# Minibinder edits against the toxin RelE

The target was the addiction module toxin RelE from the Microgenomates group.

Target sequence: MYYVAASGHIPVADFLNAAGPKIKSKALRILMHVEEYGLHAVISHIKKLSGTPIWEIRILGTDSVRILFITEIDKHVLLLHAFYKKTQKTPAKDIAVALNRLDEYRGRT

Starting binder: MKKKKVMIKLMSLNGQSYGDIFEVDEKGKVLFMLDAAESDDIEEARRKAKELVKQYGLELVKEIFEEVLNQ

A model of the two together, with the target as the first chain:
């Protein structure tokens, strides 16, 4: 499931469309495995970001793409933010974007 | 009997083909992905995935195919 902004903007989908067909294909493939089999099936592609409810998916390739998400129910995820990772650590600004979107999303209910 | 059991999931998606190798339990439930092969040709992806299964000494118990069109 994609986070959808109040404007109707879908940040993760827009990012993947802009990233190109090969990166989009790799990302969609891993996300389909998560949806069909659960997070455990792709454990080597994910990690929990310490001190947050946020998980990170690695999309391997020439551009180091990351997608930040949470899980609401076992096989269901909310995709919050996507970015190109230039360093080993997830930048604080990207974590903040994901957390702010999560807070906004949870405030709707 | 002592070999890990695996499934190959073949996928075709936006002109890219994948042969994903999943370890499965004795009931065939997916445990996790061990490795994958990719190619722009589905039969080449399948051949590469089967070669990896052989190389790792794994027991192939299932193959499935999924074609994703227009997302």
């Amino acid at each position: 499931m994609y986070y959808v902004a109040a404007s109707g903007h879908i940040p993760v989908a827009d990012f993947l469309n802009a990233a190109g067909p090969k990166i989009k294909s790799k990302a969609l493939r891993i996300l389909m495995h998560v949806e069909e089999y659960g997070l455990h099936a792709v454990i080597s592609h994910i990690k929990k970001l310490s001190g947050t409810p946020i998980w990170e998916i690695r999309i391997l390739g020439t551009d180091s793409v990351r997608i930040l998400f949470i899980t609401e129910i076992d096989k269901h995820v909310l995709l919050l933010h996507a970015f190109y990772k230039k360093t080993q650590k997830t930048p604080a600004k990207d974590i903040a974007v994901a957390l702010n979107r999560l807070d906004e999303y949870r405030g709707r209910t | 009997m002592k070999k890990k059991k695996v499934m190959i999931k073949l996928m075709s998606l936006n002109g890219q083909s994948y042969g994903d190798i999943f370890e499965v339990d004795e009931k065939g439930k997916v445990l996790f992905m061990l490795d994958a092969a990719e190619s722009d040709d589905i039969e080449e992806a399948r051949r590469k995935a089967k070669e990896l299964v052989k190389q790792y000494g794994l027991e192939l118990v299932k193959e499935i195919f999924e074609e994703v069109l227009n997302q």

Every structure and every change in binding described here was predicted by computer rather than measured.

## Step 1

Binder lysine 9 and glutamate 38 were both changed to leucine. Lys9 lay against target His33 and Tyr37, hydrogen-bonded to Tyr37 and formed a salt bridge with Glu36, while Glu38 grazed target Lys26.

Computed binding went down sharply, and the starting design remained the parent, the best design so far. No reliable pose emerged. Losing charges that complemented the target probably hurt, though neither edit was tested alone.

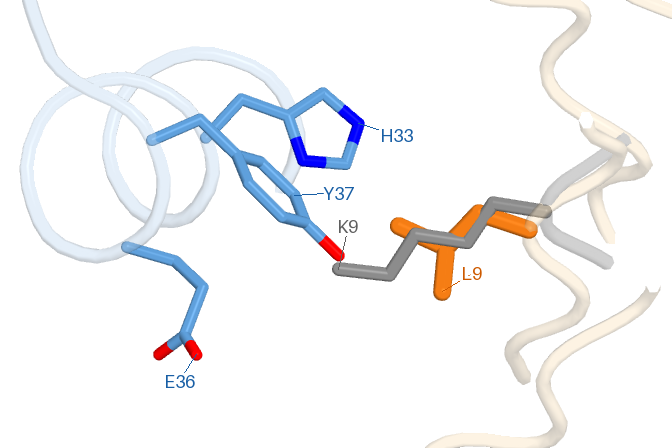
Lysine 9 to leucine near target His33, Glu36 and Tyr37, with the old side chain gray, the new one orange and target residues blue. The close-ups each come from a single predicted structure, whose polar contacts are dashed; some don't hold up in repeat predictions, and the text doesn't count them.

## Step 2

Binder tyrosine 18 went to methionine and leucine 31 to phenylalanine. Tyr18 hydrogen-bonded to target Ser25 and rested on Lys26 and Arg29; Leu31 brushed target His40 and Ala41.

The pair sent computed binding far down and was dropped. The variant could not be placed with confidence. Methionine may have been a poor substitute for a flat ring, or Phe31 too bulky.

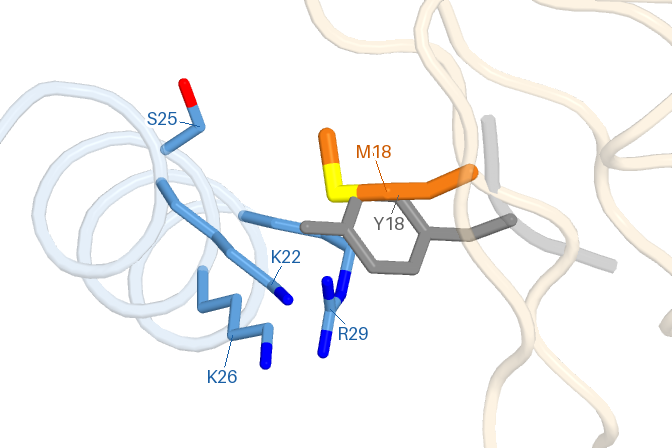
Tyrosine 18 to methionine, with target Lys22, Ser25, Lys26 and Arg29.

## Step 3

Binder leucine 13, on the first strand, was changed to isoleucine. It touched target Ser25 and Leu28, and its backbone hydrogen-bonded to Ser25.

Computed binding went up, and this design became the parent. Ile13 lay against target Ser25 and Arg29, and binder Met33 reached target His45. Isoleucine branches next to the backbone and suits strands, so it may have steadied this one against the target helix.

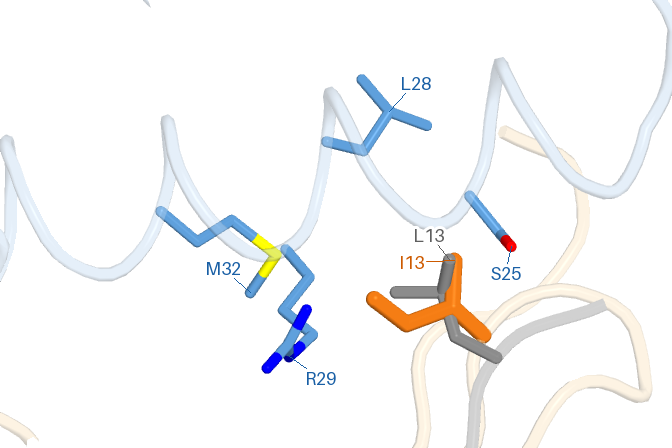
Leucine 13 to isoleucine, with target Ser25, Leu28, Arg29 and Met32.

## Step 4

Binder phenylalanine 22 went to threonine and phenylalanine 32 to serine. Phe22 covered target His33 and Tyr37, and Phe32 touched target Ala41.

Computed binding went down steeply, so the parent stayed. Ser32 still met Ala41, but Thr22 only skimmed His33, and binder Lys9 and Met11 lost that histidine too. Stripping the cover from the target's rings was a likely cause, though Ser32 may have contributed.

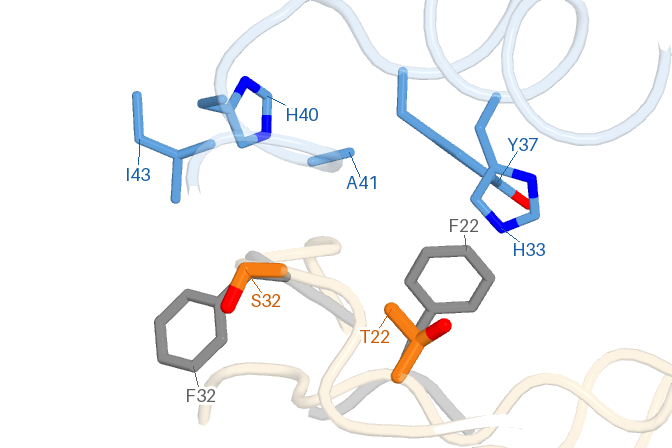
Phenylalanine 22 to threonine and phenylalanine 32 to serine, with target His33, Tyr37, His40, Ala41 and Ile43.

## Step 5

Binder glutamine 16 went to phenylalanine and phenylalanine 32 to valine. Gln16 sat against target Ser25, and Phe32 against target Ala41.

Up went computed binding, and both edits were carried forward. Phe16 spread over target Pro21, Lys22 and Ser25, whereas Val32 lightly touched target His40, Ala41 and Ile43. The wider nonpolar contact at position 16 plausibly helped, but the edits were not separated.

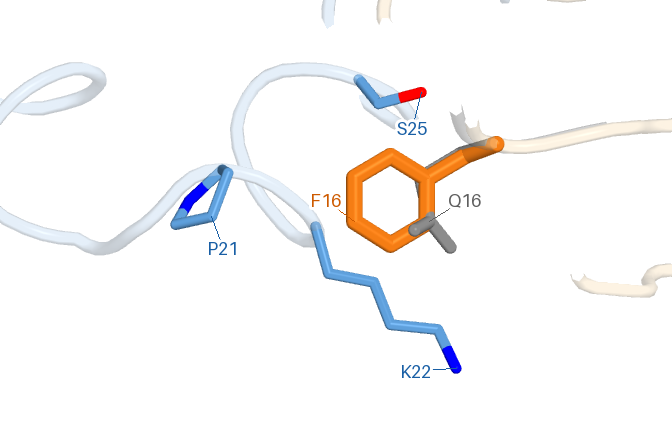
Glutamine 16 to phenylalanine, with target Pro21, Lys22 and Ser25.

## Step 6

Binder phenylalanine 16 went to lysine and aspartate 20 to glutamate. Phe16 covered target Pro21, Lys22 and Ser25. Asp20 formed a salt bridge with target Arg29 and a hydrogen bond with His33.

The parent was kept after computed binding went a long way down. No dependable complex was predicted. Lys16 may have been repelled by target Lys22, or the longer glutamate may have overshot its partners.

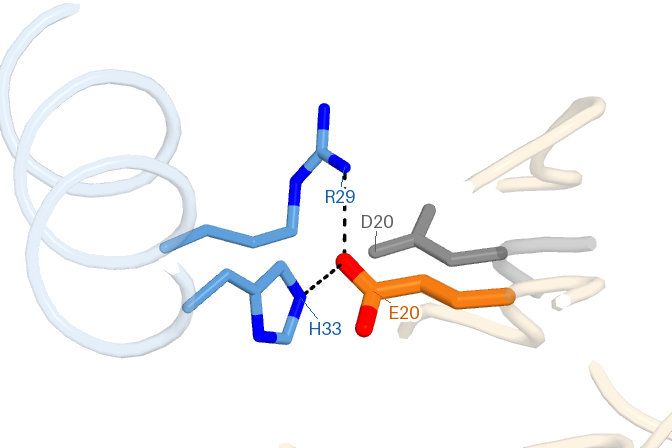
Aspartate 20 to glutamate, with target Arg29 and His33.

## Step 7

Binder tyrosine 18 went to phenylalanine and glycine 57 to asparagine. Tyr18 lay on target Ser25, Lys26 and Arg29, hydrogen-bonding to Ser25 and the Lys26 backbone. Gly57, in a loop, had no lasting target contact.

Computed binding held about level, and the parent stayed. Phe18 kept the packing without the hydrogen bonds, and Asn57 remained off the interface. The ring seemed to matter more than its hydroxyl.

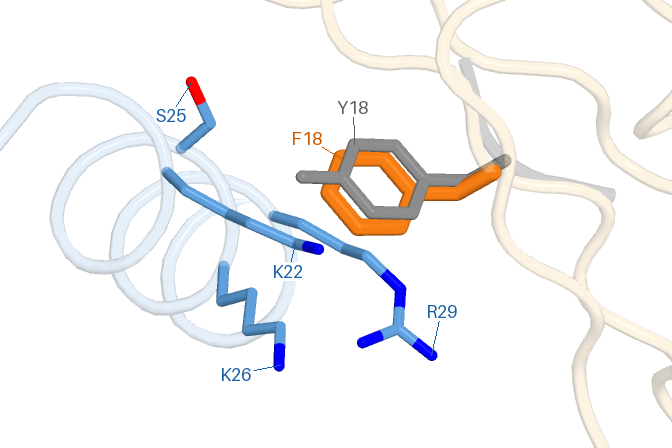
Tyrosine 18 to phenylalanine, with target Lys22, Ser25, Lys26 and Arg29.

## Step 8

Binder tyrosine 18, on target Ser25, Lys26 and Arg29, went to histidine. Binder valine 32, at the fringe of target His40, Ala41 and Ile43, went to isoleucine.

Little changed in computed binding, and neither edit was kept. His18 retained the packing and the Ser25 hydrogen bond, and Ile32 touched as lightly as valine. A smaller ring apparently sufficed, even though binder Phe16 slipped off target Pro21 and binder Met11 off target His33.

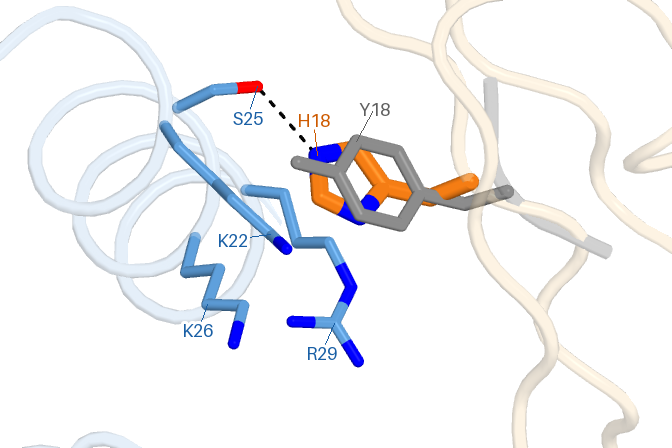
Tyrosine 18 to histidine, with target Lys22, Ser25, Lys26 and Arg29.

## Step 9

Binder tyrosine 18 went to phenylalanine, this time with tyrosine 56 to histidine. Tyr18 rested on target Ser25, Lys26 and Arg29; Tyr56, in the binder's helix, made no regular target contact.

With computed binding essentially flat, the parent stood. Phe18 covered the same residues and His56 engaged none, again suggesting that the hydroxyl at position 18 was dispensable.

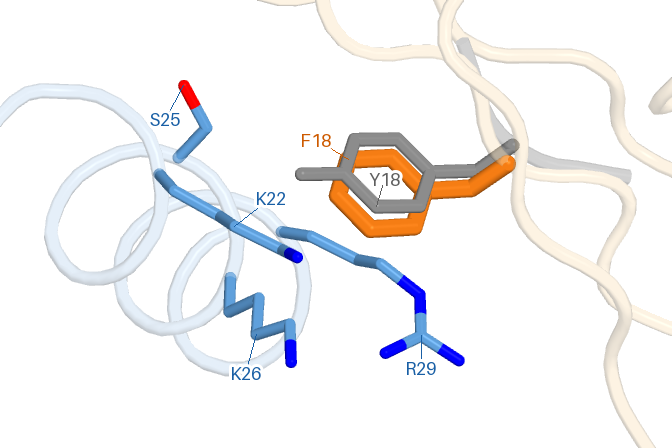
Tyrosine 18 to phenylalanine, beside target Lys22, Ser25, Lys26 and Arg29.

## Step 10

On the binder's fourth strand, glutamate 66 went to aspartate and valine 68 to leucine. Glu66 sat near the like-charged target Glu36, and Val68 touched target Met32.

Computed binding barely moved, and the edits were set aside. Neither new residue held a target contact. Relief from repulsion may have offset lost packing, or both contacts may have been minor.

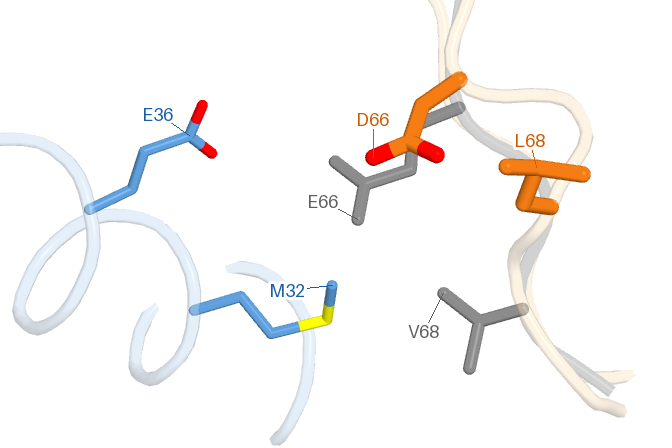
Glutamate 66 to aspartate and valine 68 to leucine, with target Met32 and Glu36.

## Step 11

Binder phenylalanine 16 went to histidine and tyrosine 18 to phenylalanine. The former covered target Pro21, Lys22 and Ser25, the latter Ser25, Lys26 and Arg29.

The variant roughly matched the parent in computed binding and did not replace it. Phe18 kept its packing, but His16 touched only Lys22. Full coverage of that patch was apparently unnecessary, which weakened the explanation offered in step 5.

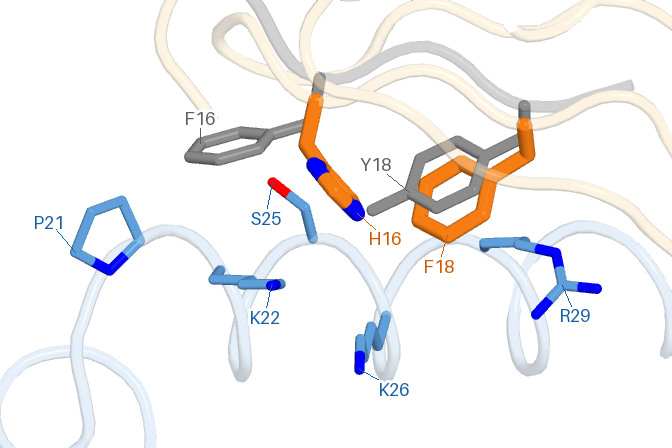
Phenylalanine 16 to histidine and tyrosine 18 to phenylalanine, with target Pro21, Lys22, Ser25, Lys26 and Arg29.

## Step 12

Binder lysine 9 went to arginine and tyrosine 18 to tryptophan. Lys9 engaged target His33, Glu36 and Tyr37, and Tyr18 lay on target Ser25, Lys26 and Arg29.

Computed binding stayed about the same, as did the choice of parent. Arg9 lay against the same residues and hydrogen-bonded to His33, but lacked the Glu36 salt bridge and the Tyr37 hydrogen bond. Trp18 preserved tyrosine's packing. A long basic side chain and a flat ring seemed sufficient.

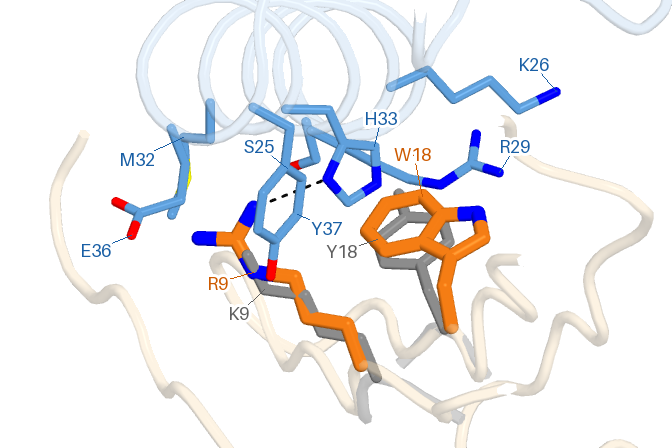
Lysine 9 to arginine and tyrosine 18 to tryptophan, with target Ser25, Lys26, Arg29, His33, Glu36 and Tyr37.

## Step 13

Binder aspartate 20 went to methionine and glutamate 66 to tryptophan. Asp20 paired with target Arg29 and His33, while Glu66 lay close to target Glu36.

Computed binding went down heavily, and both edits were discarded. The pose was left uncertain. Methionine could not replace aspartate's salt bridge, a likely cost, although bulky Trp66 could also have interfered.

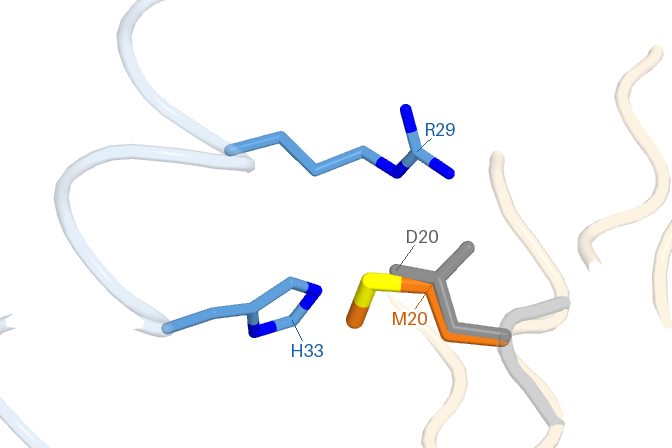
Aspartate 20 to methionine, with the variant overlaid on the parent's pose beside target Arg29 and His33.

## Step 14

Binder lysine 48, a helix residue without persistent target contact, was changed to methionine.

There was no real shift in computed binding, and the parent was retained. Met48 also stayed clear of the target, which probably explained the indifference.

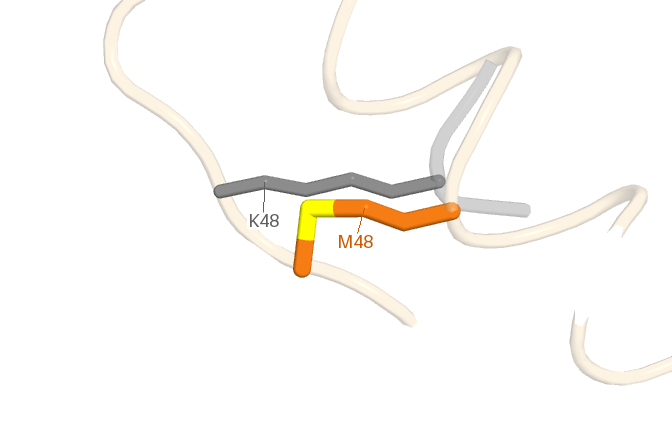
Lysine 48 to methionine, with no target residue near enough to show.

## Step 15

Binder alanine 36, which just reached target Arg29 from the third strand, was changed to serine.

Computed binding was nearly unchanged, so alanine stayed. Ser36 hydrogen-bonded to Arg29, while binder Met11 lost contact with target His33. The new bond may have been worth little more than the bonds to water it replaced.

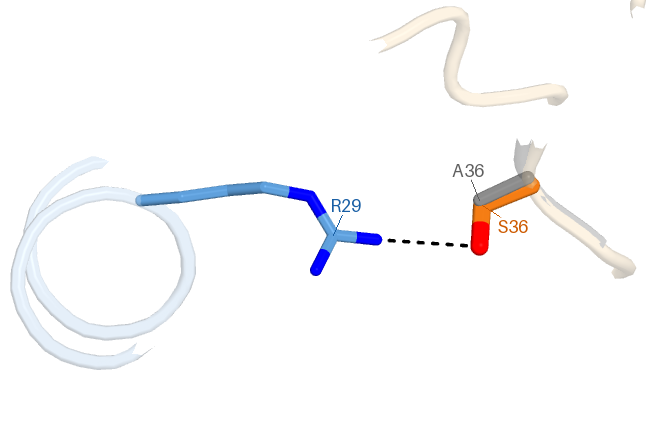
Alanine 36 to serine, with target Arg29.

## Step 16

Binder glutamine 71, the C-terminal residue, was changed to tyrosine. Its backbone hydrogen-bonded to target Lys24.

The edit took computed binding down and was not kept. Tyr71 made no stable target contact. The larger side chain may have shifted the chain end and so broken the backbone bond.

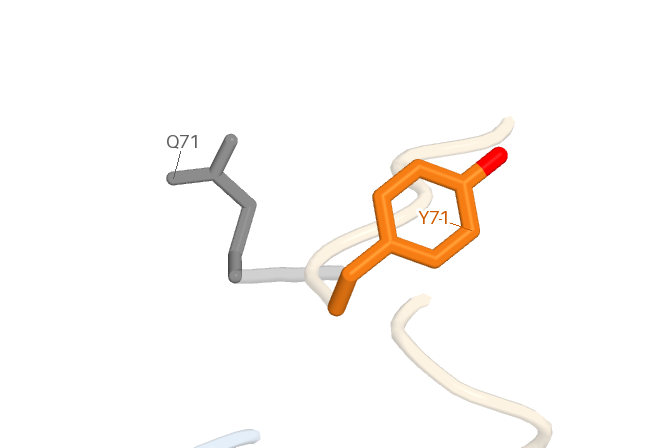
Glutamine 71 to tyrosine, with the parent overlaid on the new pose and no target residue near enough to show.

## The final design

The best design came from step 5 and carried leucine 13 to isoleucine, glutamine 16 to phenylalanine and phenylalanine 32 to valine. Its computed binding was up on the start, and its interface was confidently predicted.

Final binder: MKKKKVMIKLMSINGFSYGDIFEVDEKGKVLVMLDAAESDDIEEARRKAKELVKQYGLELVKEIFEEVLNQ

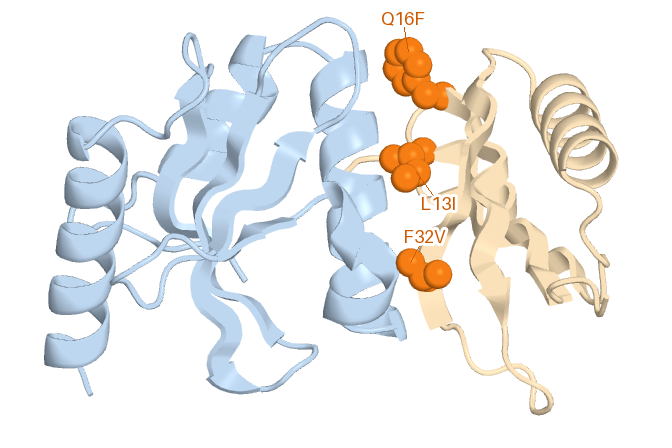
The final complex, with the target pale blue, the binder pale orange and side chains that differ from the start as orange spheres.

## What the target wanted

The predictions favored binder strands laid across the target's helical surface from Pro21 to Ala41. At its center, they favored binder Asp20 against target Arg29 and His33, lysine or arginine at binder position 9 near target Glu36, and binder Phe22 over target His33 and Tyr37. Binder position 18 accepted every aromatic ring tried against target Ser25, Lys26 and Arg29.

Isoleucine at binder position 13 was the only gain isolated to one edit; in the final model it touched target Ser25, Leu28 and Arg29. Phenylalanine or histidine suited binder position 16, and valine or isoleucine position 32. Binder Met11 against target Met32 and His33, and backbone bonds from binder Val30 and Met33 to target His40 and Ala41, went untested.

The predictions argued against replacing binder Asp20, removing the charges at positions 9 and 38, or losing the rings at 18 and 22, although each warning came from paired edits. Tyrosine at binder position 71 lowered computed binding by itself, and edits away from the interface brought no predicted gain.